# Substitutions in a nanobody against a Streptomyces STAS domain

A surface that mixes greasy side chains, exposed strand backbone and charges of both signs asks a binder to cover the nonpolar parts without stranding polar groups away from water. The site on this STAS domain-containing protein from Streptomyces posed that problem to a nanobody.

Target sequence: MLQLIGRRDDLVIAALEGEVDFSTSERVRAAGELLLADCRCLVLDTASLTFIDSSGITALLTLWHRLHQQQGALVLAIPDAALRQRMRYLGLDNILCVTTTLHDALAQAQVLTTAPRPRLLQGEAGPT

Starting nanobody: QVQLQESGGGLVQAGGSLRLSCAASGRYLEYFALGWFRQAPGKEREFVATIAPGDGSTYYTDSVKGRFTISRDNAKNTVYLQMNSLKPDDTAVYYCAAEFALGRPSSRPSEYQYWGQGTQVTVSS

The two are predicted to dock like this:
């Protein structure tokens, strides 16, 4: 399942938890799409992910596609080495940004969200 | 998901000191800024101090600089507000708050996602 961790400006961070398969993947996709309305970058922490199959990967690619259409990004923090290797085997590391830790994923998200966007105001952050 | 509980409020004479504590629990706390806000009767909730995740940078509203110190004990997931040289104008309900922060934490109450119940601080003249 998908659990919101936090939201800051146009960045959304969520946890992907449990099993994501043919019986749950549509619920994950639908929940993820609700998060995208004001989202430039979605970061998914997979530390509590116990299983994902092709249905689950398709749901993630659907979310990536929606983000890509609005010049955004999907970043996955995948501490499980076997799952990271599976992403490489499938060629998905060329499409999705994959990191080992959530710290690295957040660092990548900040790099990705500082790229110029033609019609957005620049430079807003918390206390100035 | 994040729960905050304040303690340490009370009655103190002007010029005195008081230390507030906020116990935080929940997942992902290391990514949250923790801060203090206060609300006097008939006034809006105002920023007092916050401490950033990561490097632990601290930020204060001008009226408390040099008198109040925020600190964080990551092992205990507890944030402290040491309040010295208290004035009657410091009388308020003090709230602990948490926000997911990248870079500098916000001073705006609307950016904080989690709140404690508040603790009363009363400074008598």
């Amino acid at each position: 399942m998908l659990q919101l961790i936090g939201r800051r400006d146009d960045l959304v961070i969520a946890a992907l938890e449990g099993e994501v398969d043919f019986s749950t993947s549509e619920r994950v996709r639908a929940a993820g799409e609700l998060l995208l309305a004001d989202c430039r970058c979605l970061v998914l922490d997979t530390a509590s992910l116990t299983f994902i199959d092709s249905s689950g990967i398709t749901a993630l690619l659907t979310l990536w596609h929606r983000l890509h259409q609005q010049q955004g990004a999907l970043v996955l923090a995948i501490p499980d080495a076997a799952l990271r290797q599976r992403m490489r085997y499938l060629g998905l590391d060329n499409i999705l940004c994959v990191t080992t830790t959530l710290h690295d994923a957040l660092a990548q998200a900040q790099v990705l969200t500082t790229a110029p966007r033609p019609r957005l105001l620049q430079g807003e952050a918390g206390p100035t | 998901q994040v729960q905050l509980q304040e303690s340490g409020g009370g009655l103190v004479q002007a010029g005195g000191s008081l230390r507030l504590s906020c116990a935080a629990s929940g997942r992902y706390l290391e990514y949250f800024a923790l801060g203090w806000f206060r609300q006097a009767p008939g006034k809006e909730r105002e920023f007092v101090a916050t401490i950033a995740p990561g490097d632990g940078s601290t930020y204060y509203t001008d009226s408390v600089k040099g008198r109040f110190t925020i600190s964080r004990d990551n092992a205990k997931n507890t944030v402290y507000l040491q309040m010295n040289s208290l004035k009657p104008d410091d009388t308020a309900v003090y709230y602990c708050a948490a926000e997911f922060a990248l870079g500098r934490p916000s001073s705006r109450p609307s950016e904080y996602q989690y709140w404690g119940q508040g603790t009363q601080v009363t400074v008598s003249s």

All structures and changes in binding described here were computed, and none was checked by measurement. Residues are numbered sequentially along each chain, without an antibody numbering scheme. Each trial altered the best design so far, the incumbent, and was compared with it.

## Y31F+P105S

In CDR1, Tyr31 lay against the target's helical Leu102 and Leu106; in CDR3, Pro105 grazed target Arg8. The pair was disfavored by the calculation. Phe31 kept both leucines and added target His103, Ser105 made no lasting contact, and the pose shifted. Losing proline's rigidity may have mattered, but this trial could not separate the substitutions.

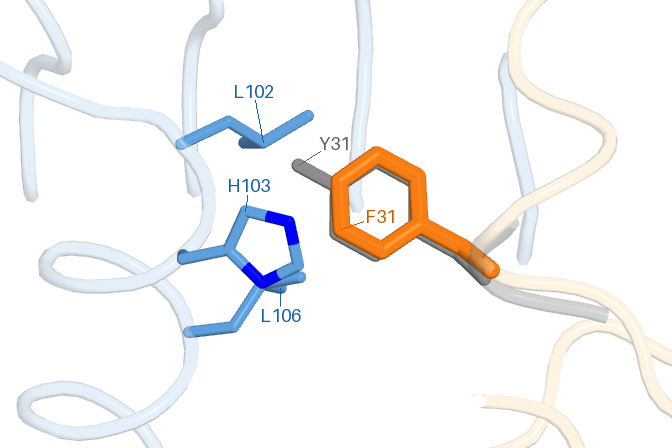
Y31F beside target Leu102, His103 and Leu106, with the old side chain gray, the new one orange and target residues blue. Each close-up shows one of several predicted models, with close polar atoms joined by dashes; some don't hold up in repeat predictions, and the text doesn't count them.

## S106R

Ser106 of CDR3 only brushed target Arg8. Arginine made a better predicted binder and was carried forward. In a shifted pose, it packed against Arg8 and formed a salt bridge with the target's loop residue Asp9, gains that apparently outweighed bringing two positive charges together.

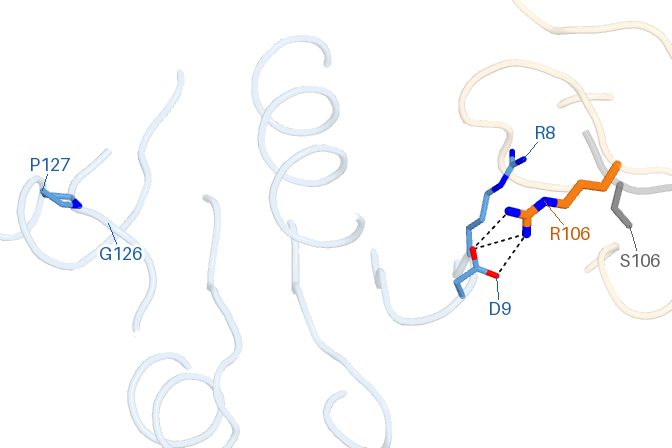
S106R with target Arg8, Asp9, Gly126 and Pro127.

## Q113E

Gln113 in CDR3 hydrogen-bonded to the backbone of target Arg7. With glutamate, the modelled interaction got weaker. The hydrogen bond survived, so the contacts offered no explanation; a charge may be costlier to shield from water here.

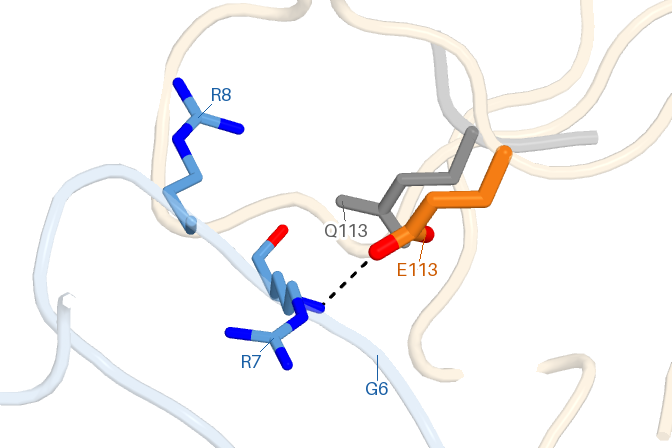
Q113E with target Gly6, Arg7 and Arg8.

## Y31V

This substitution replaced the binder's ring on target Leu102 and Leu106 with a small, branched side chain. It came out far behind in the prediction, and the nanobody could not be placed reliably. Valine was probably too short to cover the leucines.

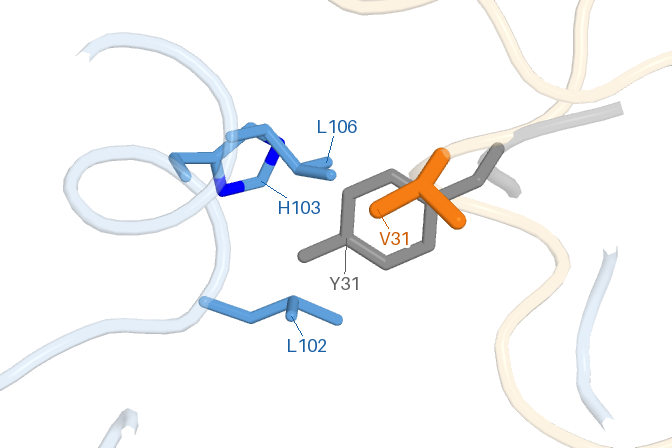
Y31V with target Leu102, His103 and Leu106.

## F32Y

Phe32 of CDR1 rested on Ile5 in a target strand. Tyrosine was less likely to bind, by the model. It hydrogen-bonded to the Ile5 backbone in place of that packing, and the pose moved. Accommodating the hydroxyl may have cost more than the bond returned.

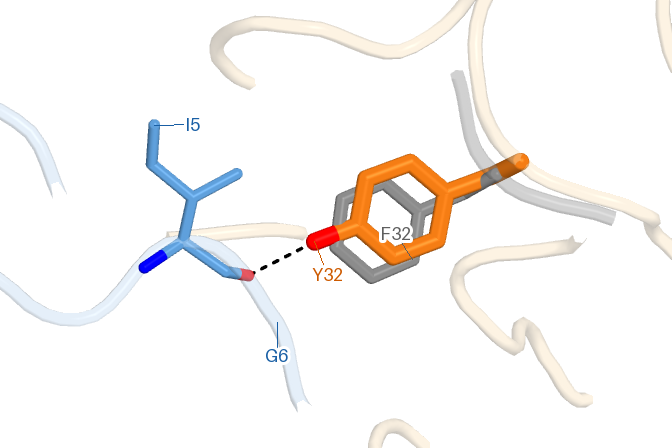
F32Y with target Ile5 and Gly6.

## Y31I+F100R

Binder Tyr31 covered the helical leucines, while Phe100 in CDR3 touched target Ile5, Gly6, Ile13 and Leu106. The calculation strongly disfavored the double substitution and found no dependable binding arrangement. Either removing the first ring or pushing a charge into the second's nonpolar pocket could have been responsible.

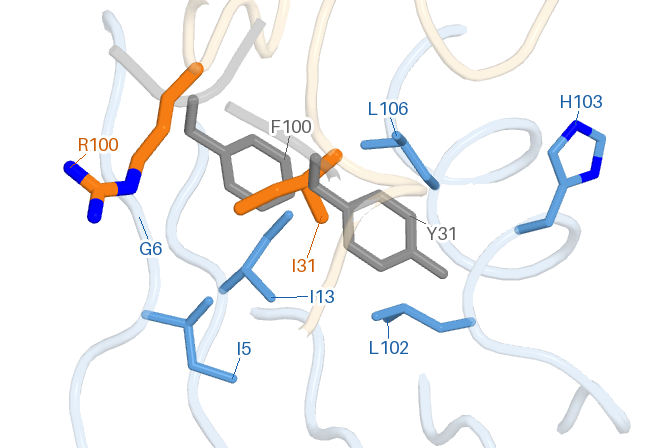
Y31I+F100R with target Ile5, Gly6, Ile13, Leu102, His103 and Leu106.

## Y31F

Here Tyr31, on target Leu102 and Leu106, lost its hydroxyl with no accompanying substitution. Predicted binding was about the same, and the incumbent stayed. Phe31 held both leucines and reached target His103, so the hydroxyl seemed dispensable. This pointed to P105S as the liability in the first trial, although the background now included Arg106.

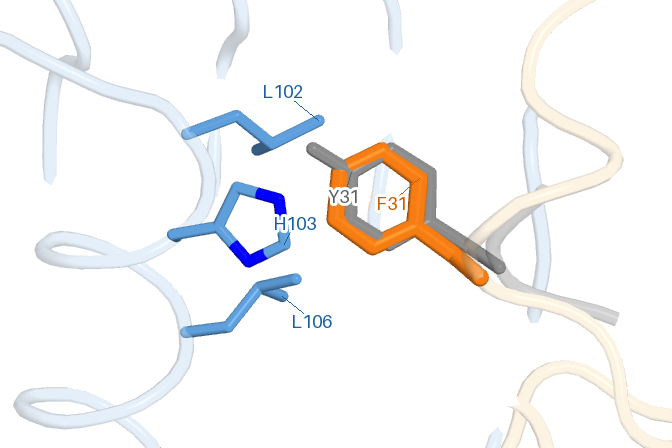
Y31F with target Leu102, His103 and Leu106.

## R27M+F32R

In CDR1, Arg27 made a salt bridge with target Glu17 and a hydrogen bond to Ser48, and Phe32 contacted target Ile5. The variant was a much poorer predicted binder, with no trustworthy placement. Methionine cannot form a salt bridge and arginine is ill suited to an isoleucine surface, but their shares of the loss were unknown.

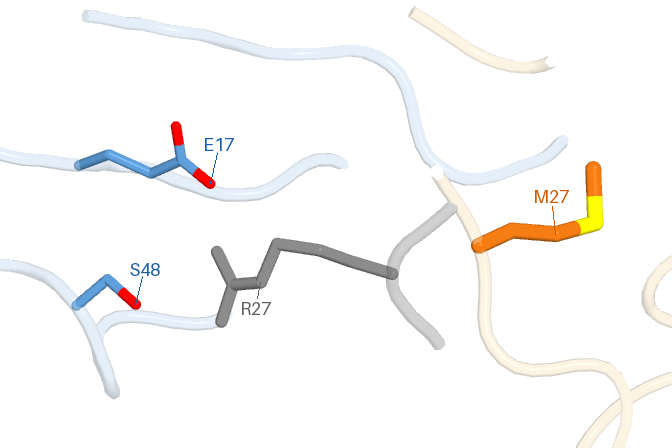
R27M with target Glu17 and Ser48, the variant laid onto the earlier design's pose.

## Q113M

The binder's Gln113, hydrogen-bonded to the backbone of target Arg7, became methionine. This came out ahead in the prediction and joined the incumbent. Met113 gave up the bond and packed against target Leu4. Together with the glutamate result, that suggested nonpolar contact was worth more here than a polar link.

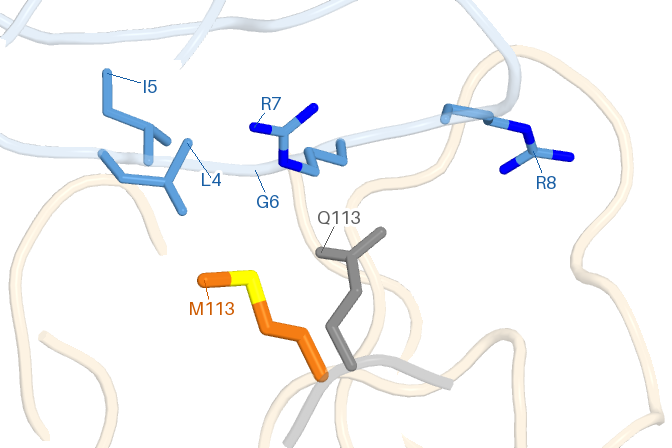
Q113M with target Leu4, Ile5, Gly6, Arg7 and Arg8.

## F100M

Besides covering target Ile5, Gly6, Ile13 and Leu106, Phe100 made a backbone hydrogen bond to Arg8. Methionine weakened the modelled interaction. It retained Ile5, Ile13 and the bond but lost Gly6 and Leu106. Binder Met113 picked up Gly6, while binder Leu102 gained target Leu11 and switched its backbone hydrogen bond from Arg8 to Gln110. These adjustments apparently could not replace a broad ring spanning strand and helix.

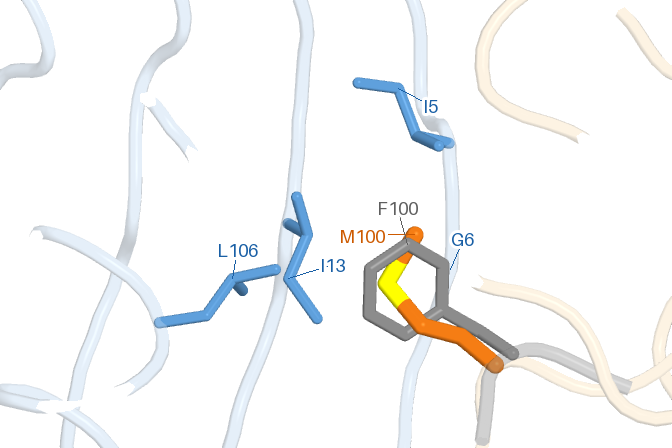
F100M with target Ile5, Gly6, Ile13 and Leu106.

## Y31W

Tryptophan put a larger ring where binder Tyr31 met target Leu102 and Leu106. The calculation had no clear preference, and tyrosine remained. Like phenylalanine, Trp31 kept the leucines and added target His103. The position seemed to need an aromatic ring, with no reward for extra size.

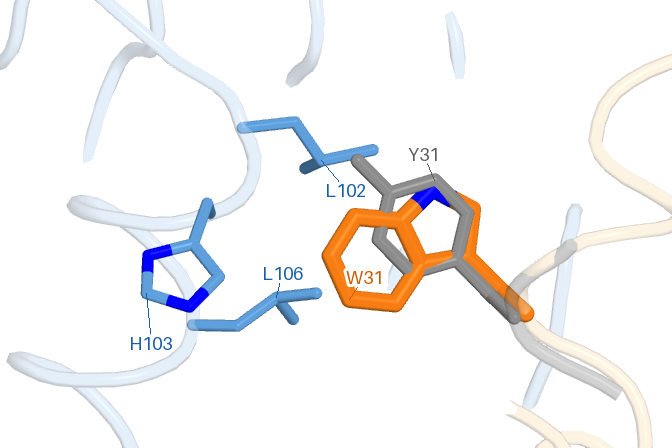
Y31W with target Leu102, His103 and Leu106.

## R104E+P109E

In CDR3, Arg104 made a backbone hydrogen bond to target Arg8, and Pro109 had no persistent contact. The two glutamates were favored by the calculation, and both were kept. Glu104 preserved the bond, Glu109 made no lasting contact, and binder Leu102 stopped packing on Arg8. The contacts did not explain the gain. A more negative loop may suit the target's Arg7 and Arg8, but neither substitution was tested alone.

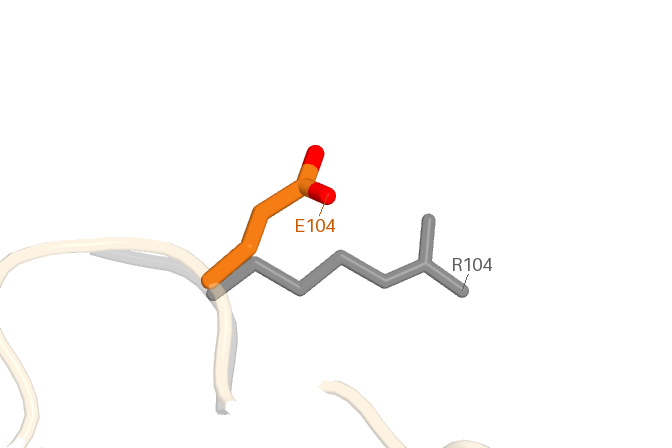
R104E, with no target residue close enough to be drawn.

## E111D

Glu111 in CDR3 sat near the like-charged target Asp9. Shortening it to aspartate left the modelled interaction essentially unchanged, so the incumbent stood. The pose shifted and binder Leu102 regained Arg8, but the two acids remained close, presumably leaving any repulsion unrelieved.

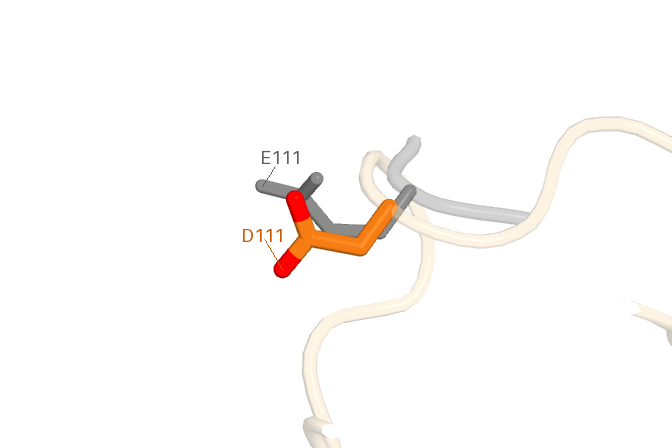
E111D, with no target residue near enough to be shown.

## Y114I

Tyr114 of CDR3 hydrogen-bonded to the backbone of target Ile5. Isoleucine came out behind in the prediction. It made no stable contact, and although binder Leu102 again packed on Arg8, losing the link to the strand was the likely cost.

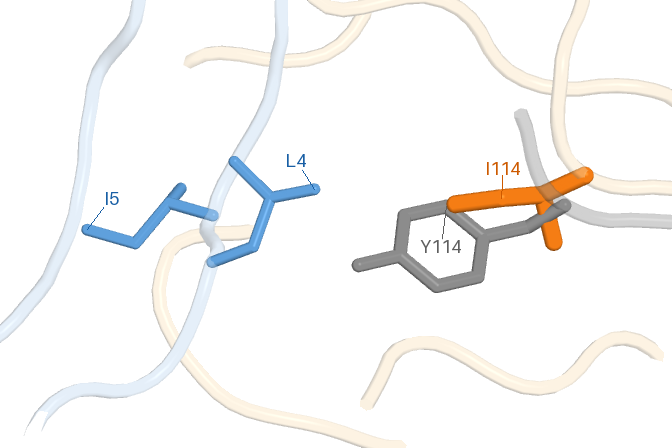
Y114I with target Leu4 and Ile5.

## S57R+R108K

Neither Ser57 in CDR2 nor Arg108 in CDR3 touched the target consistently. By the model, the variant was about as likely to bind as the incumbent, which was retained. The new side chains also found no regular partner, which probably explained the indifference.

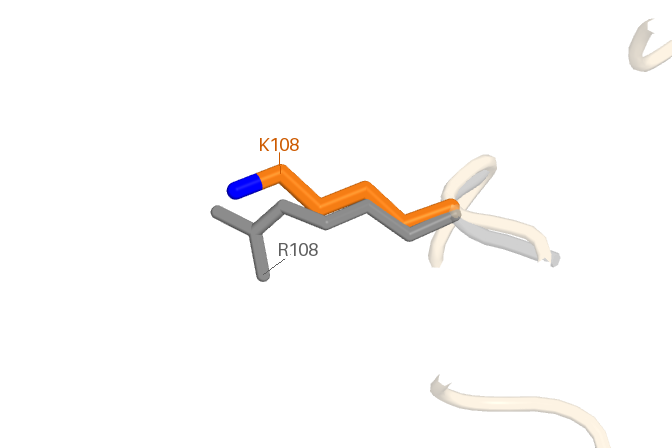
R108K, with no target residue close enough to be drawn.

## L102D+G103R

The binder's Leu102 packed against target Leu106 and Gln110, while neighboring Gly103 had no lasting contact. The pair made a poorer predicted binder. Asp102 kept only Leu106, and Arg103 merely skimmed target Arg8 and Gln110. A charge against leucine or the loss of glycine's flexibility could each have contributed.

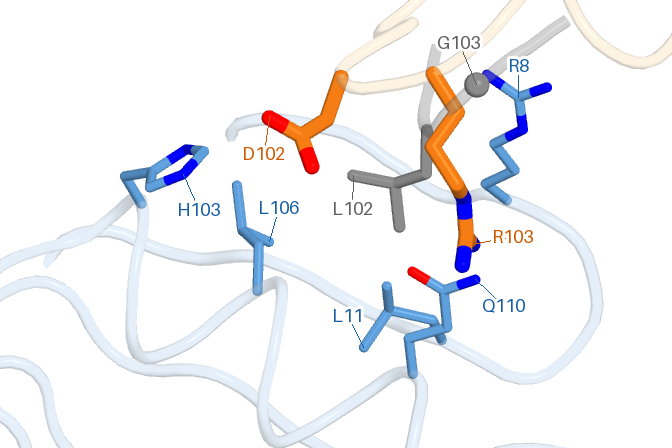
L102D+G103R with target Arg8, Leu11, His103, Leu106 and Gln110.

## The resulting design

The best design carried R104E+S106R+P109E+Q113M. It was a far better predicted binder than the starting nanobody, and its interface was modelled with confidence.

Final nanobody: QVQLQESGGGLVQAGGSLRLSCAASGRYLEYFALGWFRQAPGKEREFVATIAPGDGSTYYTDSVKGRFTISRDNAKNTVYLQMNSLKPDDTAVYYCAAEFALGEPRSRESEYMYWGQGTQVTVSS

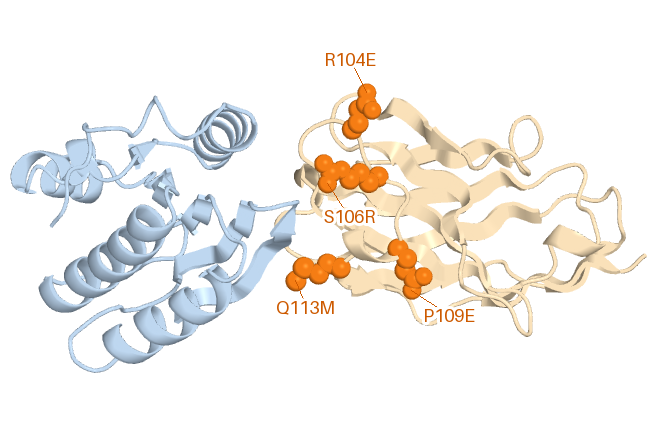
The final complex, with the target pale blue, the binder pale orange and side chains differing from the start as orange spheres.

## What this target wants

The predictions favored an aromatic core over the target's nonpolar strand and helix surfaces. Binder position 31 accepted tyrosine, phenylalanine or tryptophan against target Leu102 and Leu106. Phenylalanine was preferred at 32, on Ile5, and at 100, between Ile5, Ile13 and Leu106. Binder Tyr28, never varied, packed on target Ile5, Asp45 and Leu102. Binder Met113 and Leu102 extended the nonpolar cover to target Leu4 and Leu106, respectively.

Around this core, the favored design paired binder Arg106 with target Asp9, Arg27 with Glu17 and Glu99 with Arg8, while Tyr114 bonded to the Ile5 backbone. Only Arg106 and Tyr114 among these were tested singly, and the glutamates at 104 and 109 were supported only as a pair.

The calculations argued against small aliphatic residues at 31, a hydroxyl at 32, methionine at 100, an acid at 113 and isoleucine at 114. Every variant that put a charge at 32, 100 or 102 was also disfavored, though each carried a second substitution.